Changing a nanobody against HlyU

The target is the transcriptional activator HlyU from Rhodospirillales, possibly one domain of it: MSFFSKIFGLSSMDKEKAKPKDEPVMYEGYAIVPSPDKAESGQWRLSGYIKKLGENPDDPEMERFFLRADTFPSREEAVEFTVRKGRQIIDEQGKRLFVDGEPTGRA

The starting nanobody, numbered sequentially rather than by an antibody scheme: QVQLQESGGGLVQPGGSLRLSCAASGFTISYYPVGWFRQAPGKEREFVAASRGIGGLTNYADSVKGRFTISTDNAKNTVYLQMNSLNSGDTAVYYCAASFRFSLGRNFLKNPDYWGQGTQVTVSS

Structure prediction before any mutation:
Amino acid sequence: MSFFSKIFGLSSMDKEKAKPKDEPVMYEGYAIVPSPDKAESGQWRLSGYIKKLGENPDDPEMERFFLRADTFPSREEAVEFTVRKGRQIIDEQGKRLFVDGEPTGRA
Amino acid sequence: QVQLQESGGGLVQPGGSLRLSCAASGFTISYYPVGWFRQAPGKEREFVAASRGIGGLTNYADSVKGRFTISTDNAKNTVYLQMNSLNSGDTAVYYCAASFRFSLGRNFLKNPDYWGQGTQVTVSS
Repeated sequence: MSFFSKIFGLSSMDKEKAKPKDEPVMYEGYAIVPSPDKAESGQWRLSGYIKKLGENPDDPEMERFFLRADTFPSREEAVEFTVRKGRQIIDEQGKRLFVDGEPTGRA
Repeated sequence: QVQLQESGGGLVQPGGSLRLSCAASGFTISYYPVGWFRQAPGKEREFVAASRGIGGLTNYADSVKGRFTISTDNAKNTVYLQMNSLNSGDTAVYYCAASFRFSLGRNFLKNPDYWGQGTQVTVSS
């Protein structure tokens, strides 16, 4: 089953989660925002956002959502591996993450 | 639960100074935008200043640039607004506000996620 379809980020539409549960991690000028989600199995999915922070107040916030099939028995483990995956994505793609200029997307 | 508690308001003469404090609990201010708005009697609430610790970005309303300075003490999880050269146009209730979105522009200016209860600043001769 492929998860490569284009998706707008859940954080922009999720009114139940007004406060992020996890602290962002700065990496190479981007912010990695873990957002693990509980699967039907009761385990936690590897998911989160990579955000490009603007250099000026008027610059838009841009984000790329990433989700992987990996699951973990604890939320804390899912957060740890989400941050590791986020760093890998940034290392592999760099500035190409946001080259299309769209406010949201997938990575 | 997120709480923002303002303090430091009061009565001051024109040309004077005050420092407002906003103590935050329920989140860490070092990452997210936290800032100040004010509302004068009979007027709509207006943006004053904000900072975002991650990335080191600040934003000021034109009417306060050069007179007001926003700063943070991360150890105390507190944001400050130093207000100098106060005039009667600065009389207002000042509100601390915070957002869990990183932008200091349109999103923060229009719709911060959390608000304090306000502290009164009165500038009168």

All structures and binding effects here are computed, not measured, and reflect how a structure prediction model judges the interface.

What does Phe102Glu/Tyr114Thr do? In the binder's CDR3 loop, Phe102 lies against target Pro24, Ala31, Val33, Lys51, Leu53 and Glu61, and its backbone hydrogen-bonds to Glu61. Binder Tyr114 grazes target Ala18 and Lys19.

Result: Computed binding drops sharply from the start, and the mutant cannot be placed reliably. A charged carboxylate probably suits the largely nonpolar surroundings of position 102 poorly, though either change could contribute.

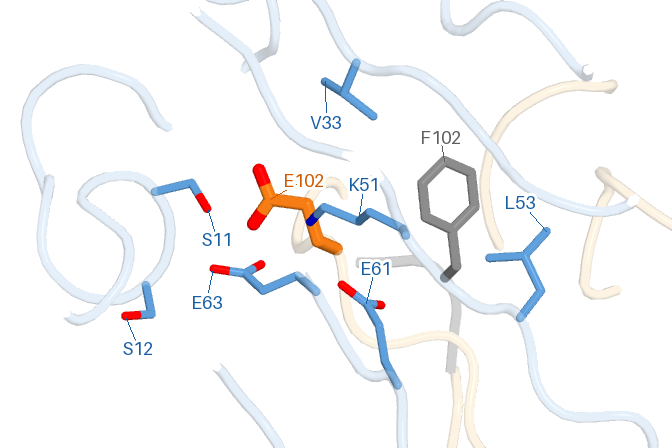
Phe102Glu overlaid on the starting pose, with the old side chain gray, the new one orange, and target residues, including Val33, Lys51 and Glu61, blue. Only one of the repeated predictions is pictured each time, with dashes for its possible hydrogen bonds; the description keeps to bonds found in a majority of the models.

How does Phe100Thr/Tyr114Lys compare with the start? In CDR3, Phe100 rests on target Ala18, Lys19 and Pro20, the stretch that binder Tyr114 brushes.

Result: This mutant is predicted to bind much more weakly, with no dependable pose. Threonine may be too small to cover what the ring covers, and the new lysine may repel target Lys19.

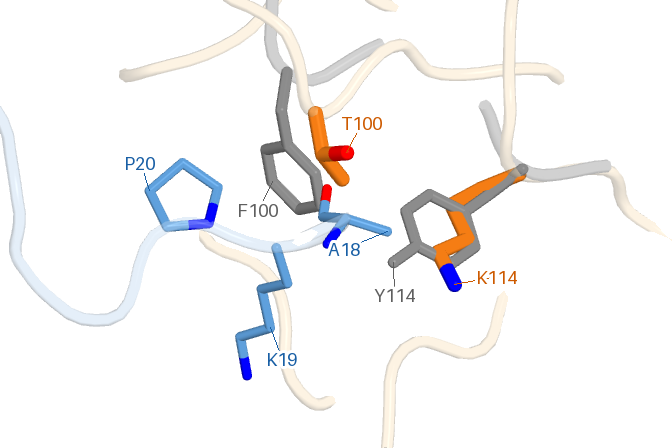
Phe100Thr/Tyr114Lys on the starting pose, beside target Ala18, Lys19 and Pro20.

What about Arg52Trp/Phe102Ile? Arg52, in CDR2, leans on target Leu53 and hydrogen-bonds to the backbone of Gly54. Binder Phe102 also touches that leucine.

Result: The pair comes out far behind the start in the prediction, and its contacts are uncertain. Both new residues are hydrophobic, which suggests that shape or hydrogen bonding matters beyond greasiness alone.

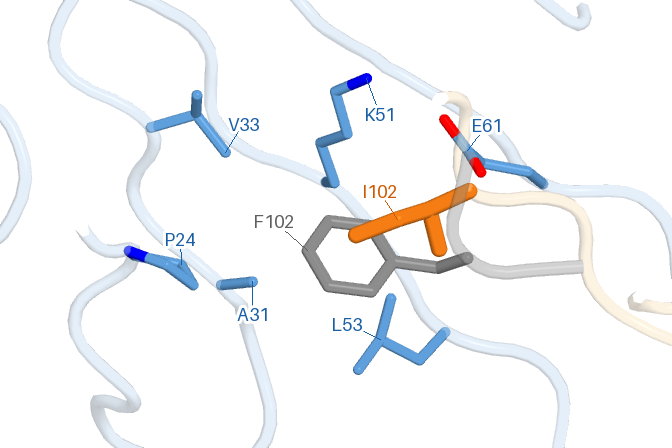
Phe102Ile on the starting pose, among target Pro24, Val33 and Leu53.

What follows from Tyr31Phe/Phe102Lys? Tyr31, in CDR1, sits against target Glu23 and Pro24 and hydrogen-bonds to Glu23. Binder Phe102 has target Val33 and Lys51 among its neighbours.

Result: Computed binding goes down steeply, and no clear pose emerges. The new lysine may bring positive charge too near target Lys51, while the hydroxyl removed at binder position 31 could add to the cost.

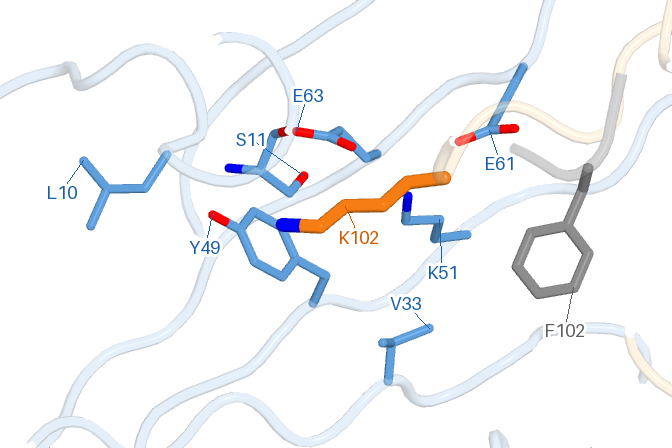
Phe102Lys on the starting pose, near target Val33, Lys51 and Glu61.

How does Tyr31Asn/Ile54Trp fare? Binder Tyr31 covers target Glu23 and Pro24, while Ile54 in CDR2 touches target Met26 and Leu53.

Result: The prediction puts it far behind the start, without a trustworthy placement. Asparagine offers less surface than tyrosine, and tryptophan may crowd the space that isoleucine occupies. The two effects cannot be separated.

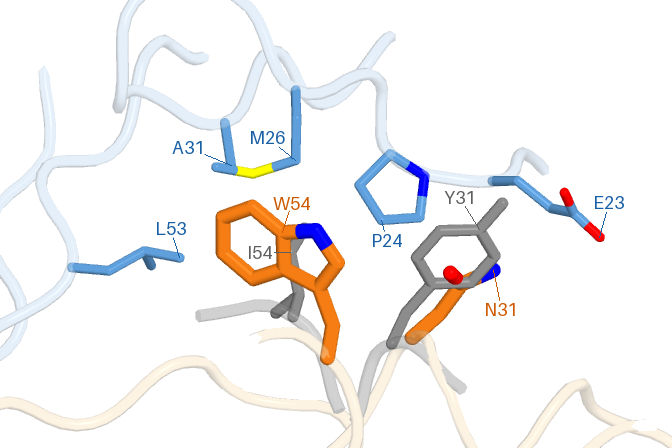
Tyr31Asn/Ile54Trp on the starting pose, with target Glu23, Pro24, Met26 and Leu53.

What if two rings trade places, as in Tyr31Phe/Phe102Tyr? Binder Tyr31 hydrogen-bonds to target Glu23, and binder Phe102 nestles among target Pro24, Val33 and Leu53.

Result: Much weaker binding is predicted, and the pose is unsettled. Each position differs by just one hydroxyl, so the cause may be a lost hydrogen bond at 31, an unwelcome polar group at 102, or both.

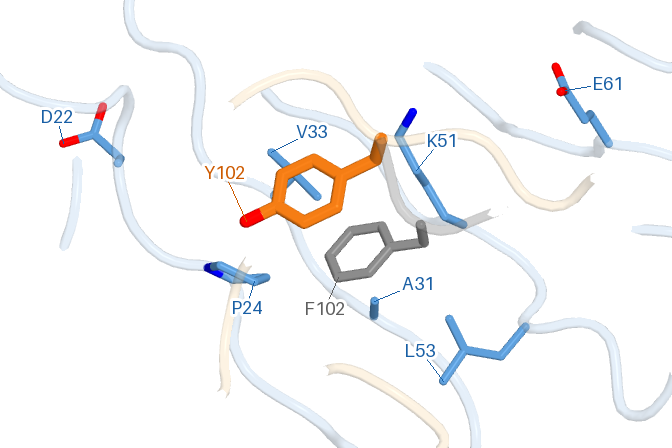
Phe102Tyr amid target Pro24, Val33, Lys51 and Leu53.

Where does Phe100Ile/Phe102Asn land? The first of these binder rings lies along target Ala18 to Pro20, and the second on the patch around target Val33.

Result: It lands far behind the start in the prediction, with no reliable contacts to inspect. Replacing both rings with smaller side chains probably removes much of CDR3's packing surface.

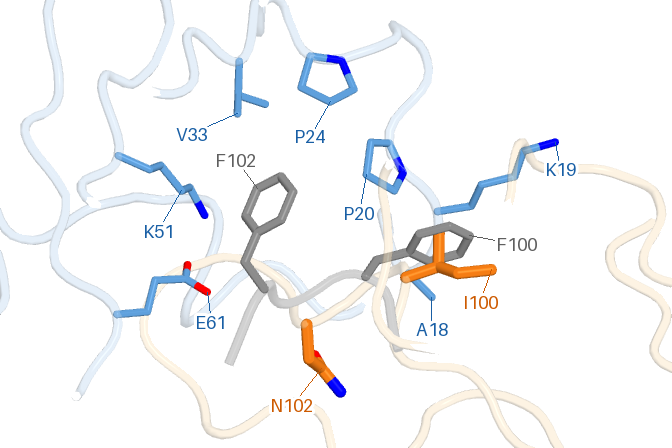
Phe100Ile/Phe102Asn on the starting pose, facing target Lys19, Pro20, Pro24 and Val33.

What is the effect of Arg52Phe/Thr58Asn? In CDR2, Arg52 contacts target Leu53 and the Gly54 backbone, whereas Thr58 only skims target Pro57.

Result: Computed binding falls a long way, leaving the placement in doubt. A phenylalanine side chain cannot donate arginine's hydrogen bond, a plausible cause, although Thr58Asn may share the responsibility.

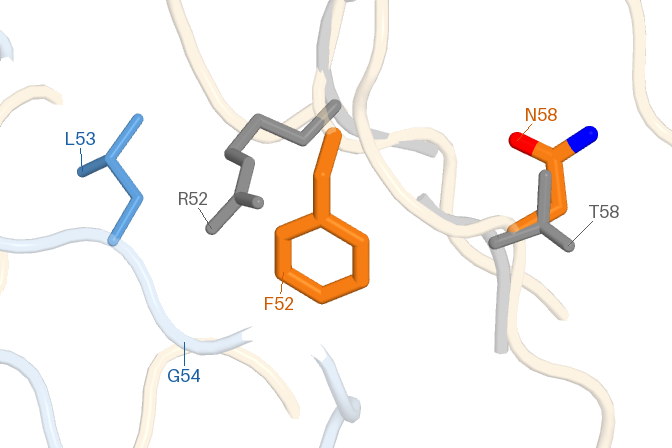
Arg52Phe/Thr58Asn on the starting pose, with target Leu53 and Gly54.

What happens with Phe102Ile/Gly105Leu? Binder Phe102 occupies the patch around target Val33, and binder Gly105 shares a backbone-to-backbone hydrogen bond with target Pro57.

Result: The mutant is predicted to bind more weakly than the start and finds no convincing pose. Branched isoleucine may fit less well than a flat ring, and leucine may restrict a loop shape that glycine allows.

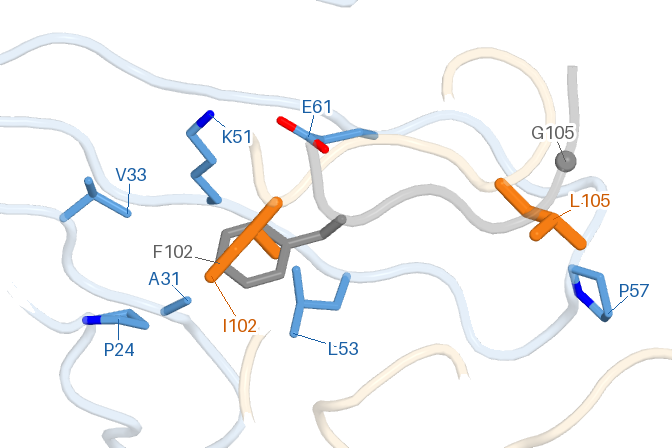
Phe102Ile/Gly105Leu on the starting pose, near target Val33, Leu53 and Pro57.

How about Gly26Tyr/Ser103Gly? Gly26 in CDR1 makes glancing contact with target Lys19, and the backbone of binder Ser103 hydrogen-bonds to target Glu61.

Result: There is a large fall in computed binding, and the pose is uncertain. The old contacts do not readily explain it, since glycine can make the same backbone bond. A looser CDR3 or extra bulk in CDR1 might be responsible.

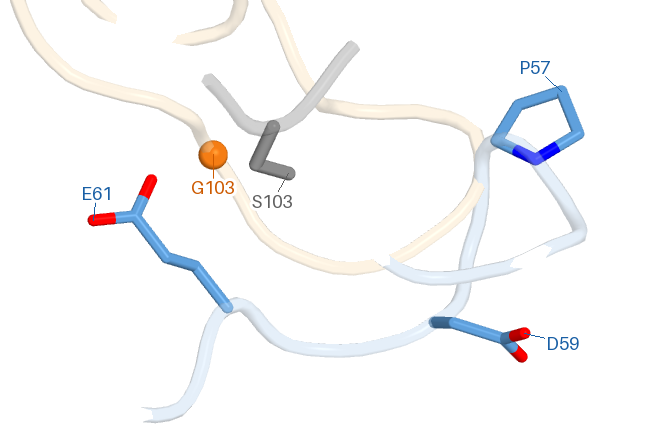
Ser103Gly on the starting pose, with target Pro57, Asp59 and Glu61.

What comes of Tyr31Leu/Tyr114Lys? Binder Tyr31 engages target Glu23 and Pro24, while binder Tyr114 just reaches target Ala18 and Lys19.

Result: This mutant comes out far behind in the prediction, so the start remains the running best. With no firm pose to examine, the lost ring and hydroxyl at 31 and the added charge at 114 are only possible causes.

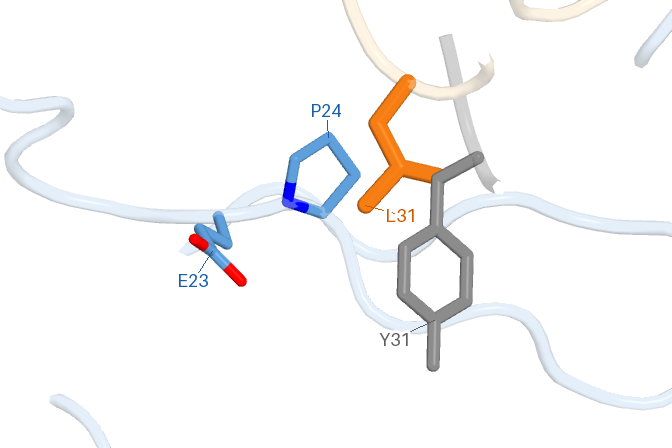
Tyr31Leu next to target Glu23 and Pro24.

How does Tyr31Trp/Pro112Ala fare? Binder Tyr31 lies on target Glu23 and Pro24, hydrogen-bonding to the former. Pro112 in CDR3 has no consistent target contact.

Result: Computed binding goes up, and both changes enter the running best. Trp31 gives up the hydrogen bond but spreads over target Asp22, Glu23 and Pro24, suggesting that a broad ring can make up for that bond. The backbones of binder Leu104 and Arg106 gain hydrogen bonds to target Pro57 and Asp58, respectively. Binder Ser103 swaps its own backbone bond for one to the backbone of target Glu61, and binder Ile54 leaves target Leu53. Removing the proline may let CDR3 settle differently, so neither change earns sole credit.

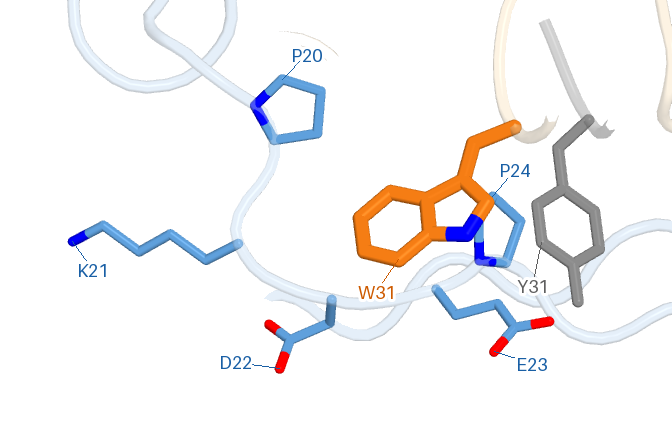
Tyr31Trp beside the target stretch from Pro20 to Pro24.

What does Leu57Ala/Arg106Asn do to this running best? Leu57 in CDR2 lies along target Glu55, Asn56 and Pro57, and the backbone of binder Arg106 bonds to target Asp58.

Result: Predicted binding is much weaker, with no dependable pose. Alanine is probably too short to cover that target loop, and the change at 106 may disturb the neighbouring contact.

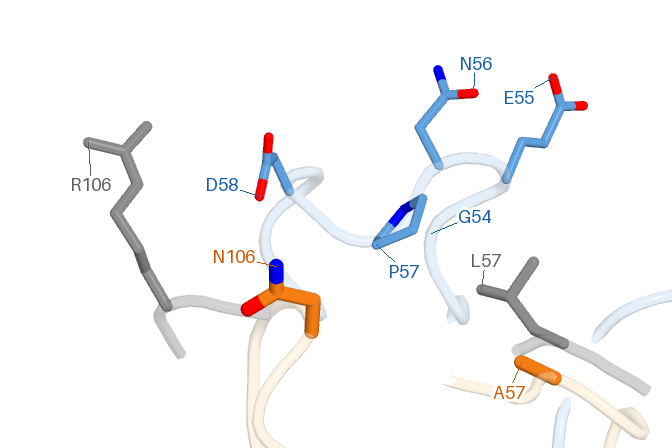
Leu57Ala/Arg106Asn along the target loop from Gly54 to Asp58.

And Ile29Val/Leu104Ile? Ile29 in CDR1 makes no lasting target contact. Binder Leu104 rests on target Pro57, and their backbones share a hydrogen bond.

Result: The mutant is predicted to bind more tightly and becomes the running best. Ile104 still rests on target Pro57, though without the hydrogen bond. Binder Arg52 gains a bond to the backbone of target Leu53, and binder Ser103 again bonds to target Glu61 through its own backbone. Either change may act by subtly repositioning the loops.

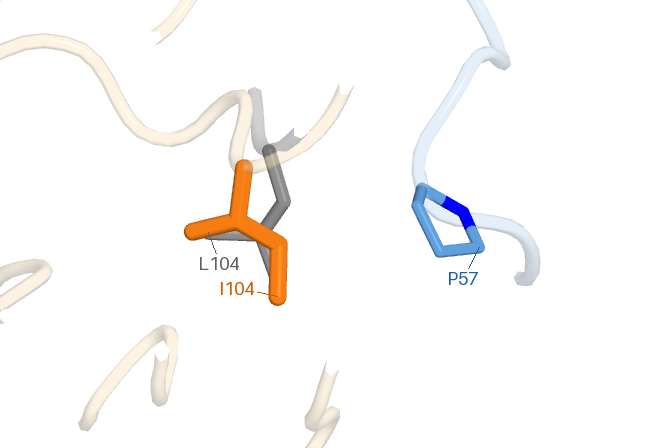
Leu104Ile beside target Pro57.

What follows from Trp31Thr/Phe100Asn? In the running best, Trp31 covers target Asp22, Glu23 and Pro24, and binder Phe100 touches target Lys19 and Pro20.

Result: Computed binding goes down sharply, and neither change is kept. Thr31 hydrogen-bonds to target Glu23 and touches Pro24, but binder Asn100 holds no steady contact, and binder Arg106 stops packing against target Asp58. One hydrogen bond apparently cannot replace the surface of two aromatic side chains.

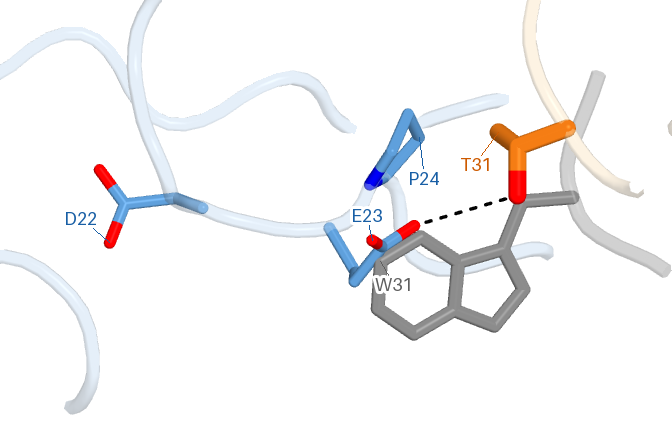
Trp31Thr with target Asp22, Glu23 and Pro24.

How does Ile104Leu/Tyr114Glu compare with the running best? Binder Ile104 sits on target Pro57, and binder Tyr114 now only grazes target Lys17.

Result: It comes out far behind in the prediction. Leu104 regains its backbone bond to target Pro57, while Glu114 makes no stable contact. Binder Arg52 loses its bond to target Leu53, Gly105 its bond to target Pro57, and Arg106 its packing against target Asp58. Since earlier running bests tolerate leucine at 104, Tyr114Glu is the likelier cause, perhaps through loop shape, but it is not tested alone.

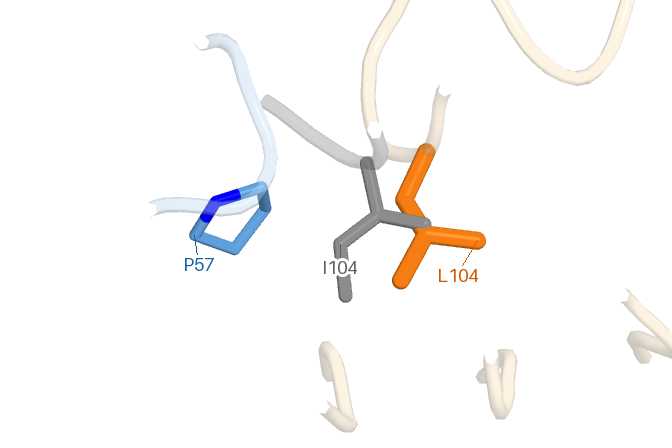
Ile104Leu next to target Pro57.

The overall best design carries Ile29Val/Tyr31Trp/Leu104Ile/Pro112Ala. It is predicted to bind much more tightly than the start, although its modelled interface is only moderately confident.

Its sequence is: QVQLQESGGGLVQPGGSLRLSCAASGFTVSWYPVGWFRQAPGKEREFVAASRGIGGLTNYADSVKGRFTISTDNAKNTVYLQMNSLNSGDTAVYYCAASFRFSIGRNFLKNADYWGQGTQVTVSS

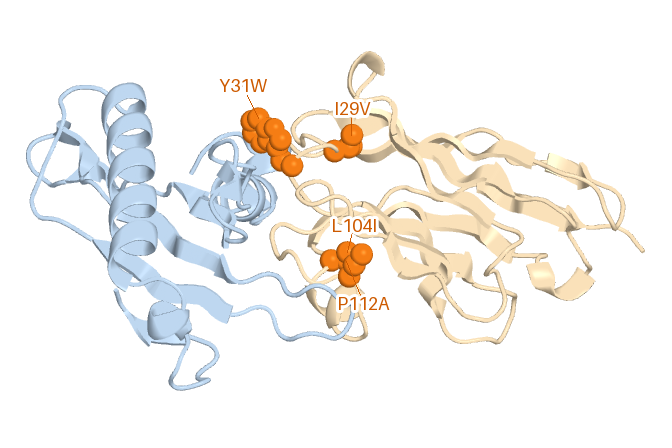
The whole final complex, with the target pale blue, the binder pale orange, and side chains that differ from the start as orange spheres.

What does this target want from a binder? Every mutant carries two changes, so preferences at single positions are inferences. The predictions favor aromatic side chains over the target loop from Lys19 to Pro24, with tryptophan at binder position 31 and phenylalanine at 100, alongside binder Tyr32. They also favor phenylalanine at 102, against target Pro24, Val33, Lys51, Leu53 and Glu61. Every mutant that replaces it falls behind, even with tyrosine.

Along the target loop from Leu53 to Asp58, the predictions favor arginine at binder position 52 to bond with the backbone, aliphatic side chains at 57 and 104 around target Pro57, and an intact run of backbone bonds from binder Ser103, Gly105 and Arg106. In the final model, binder Ile54 also packs against target Pro24 and Met26, and binder Arg101 forms a salt bridge with target Glu63 while lying near the like charge of Lys51.

The predictions argue against trading the interface rings for small or charged residues, putting aromatics at 52 or 54, or shortening Leu57. They also favor keeping binder Tyr114: it scarcely meets the target, yet every mutant that replaces it is predicted to bind much more weakly.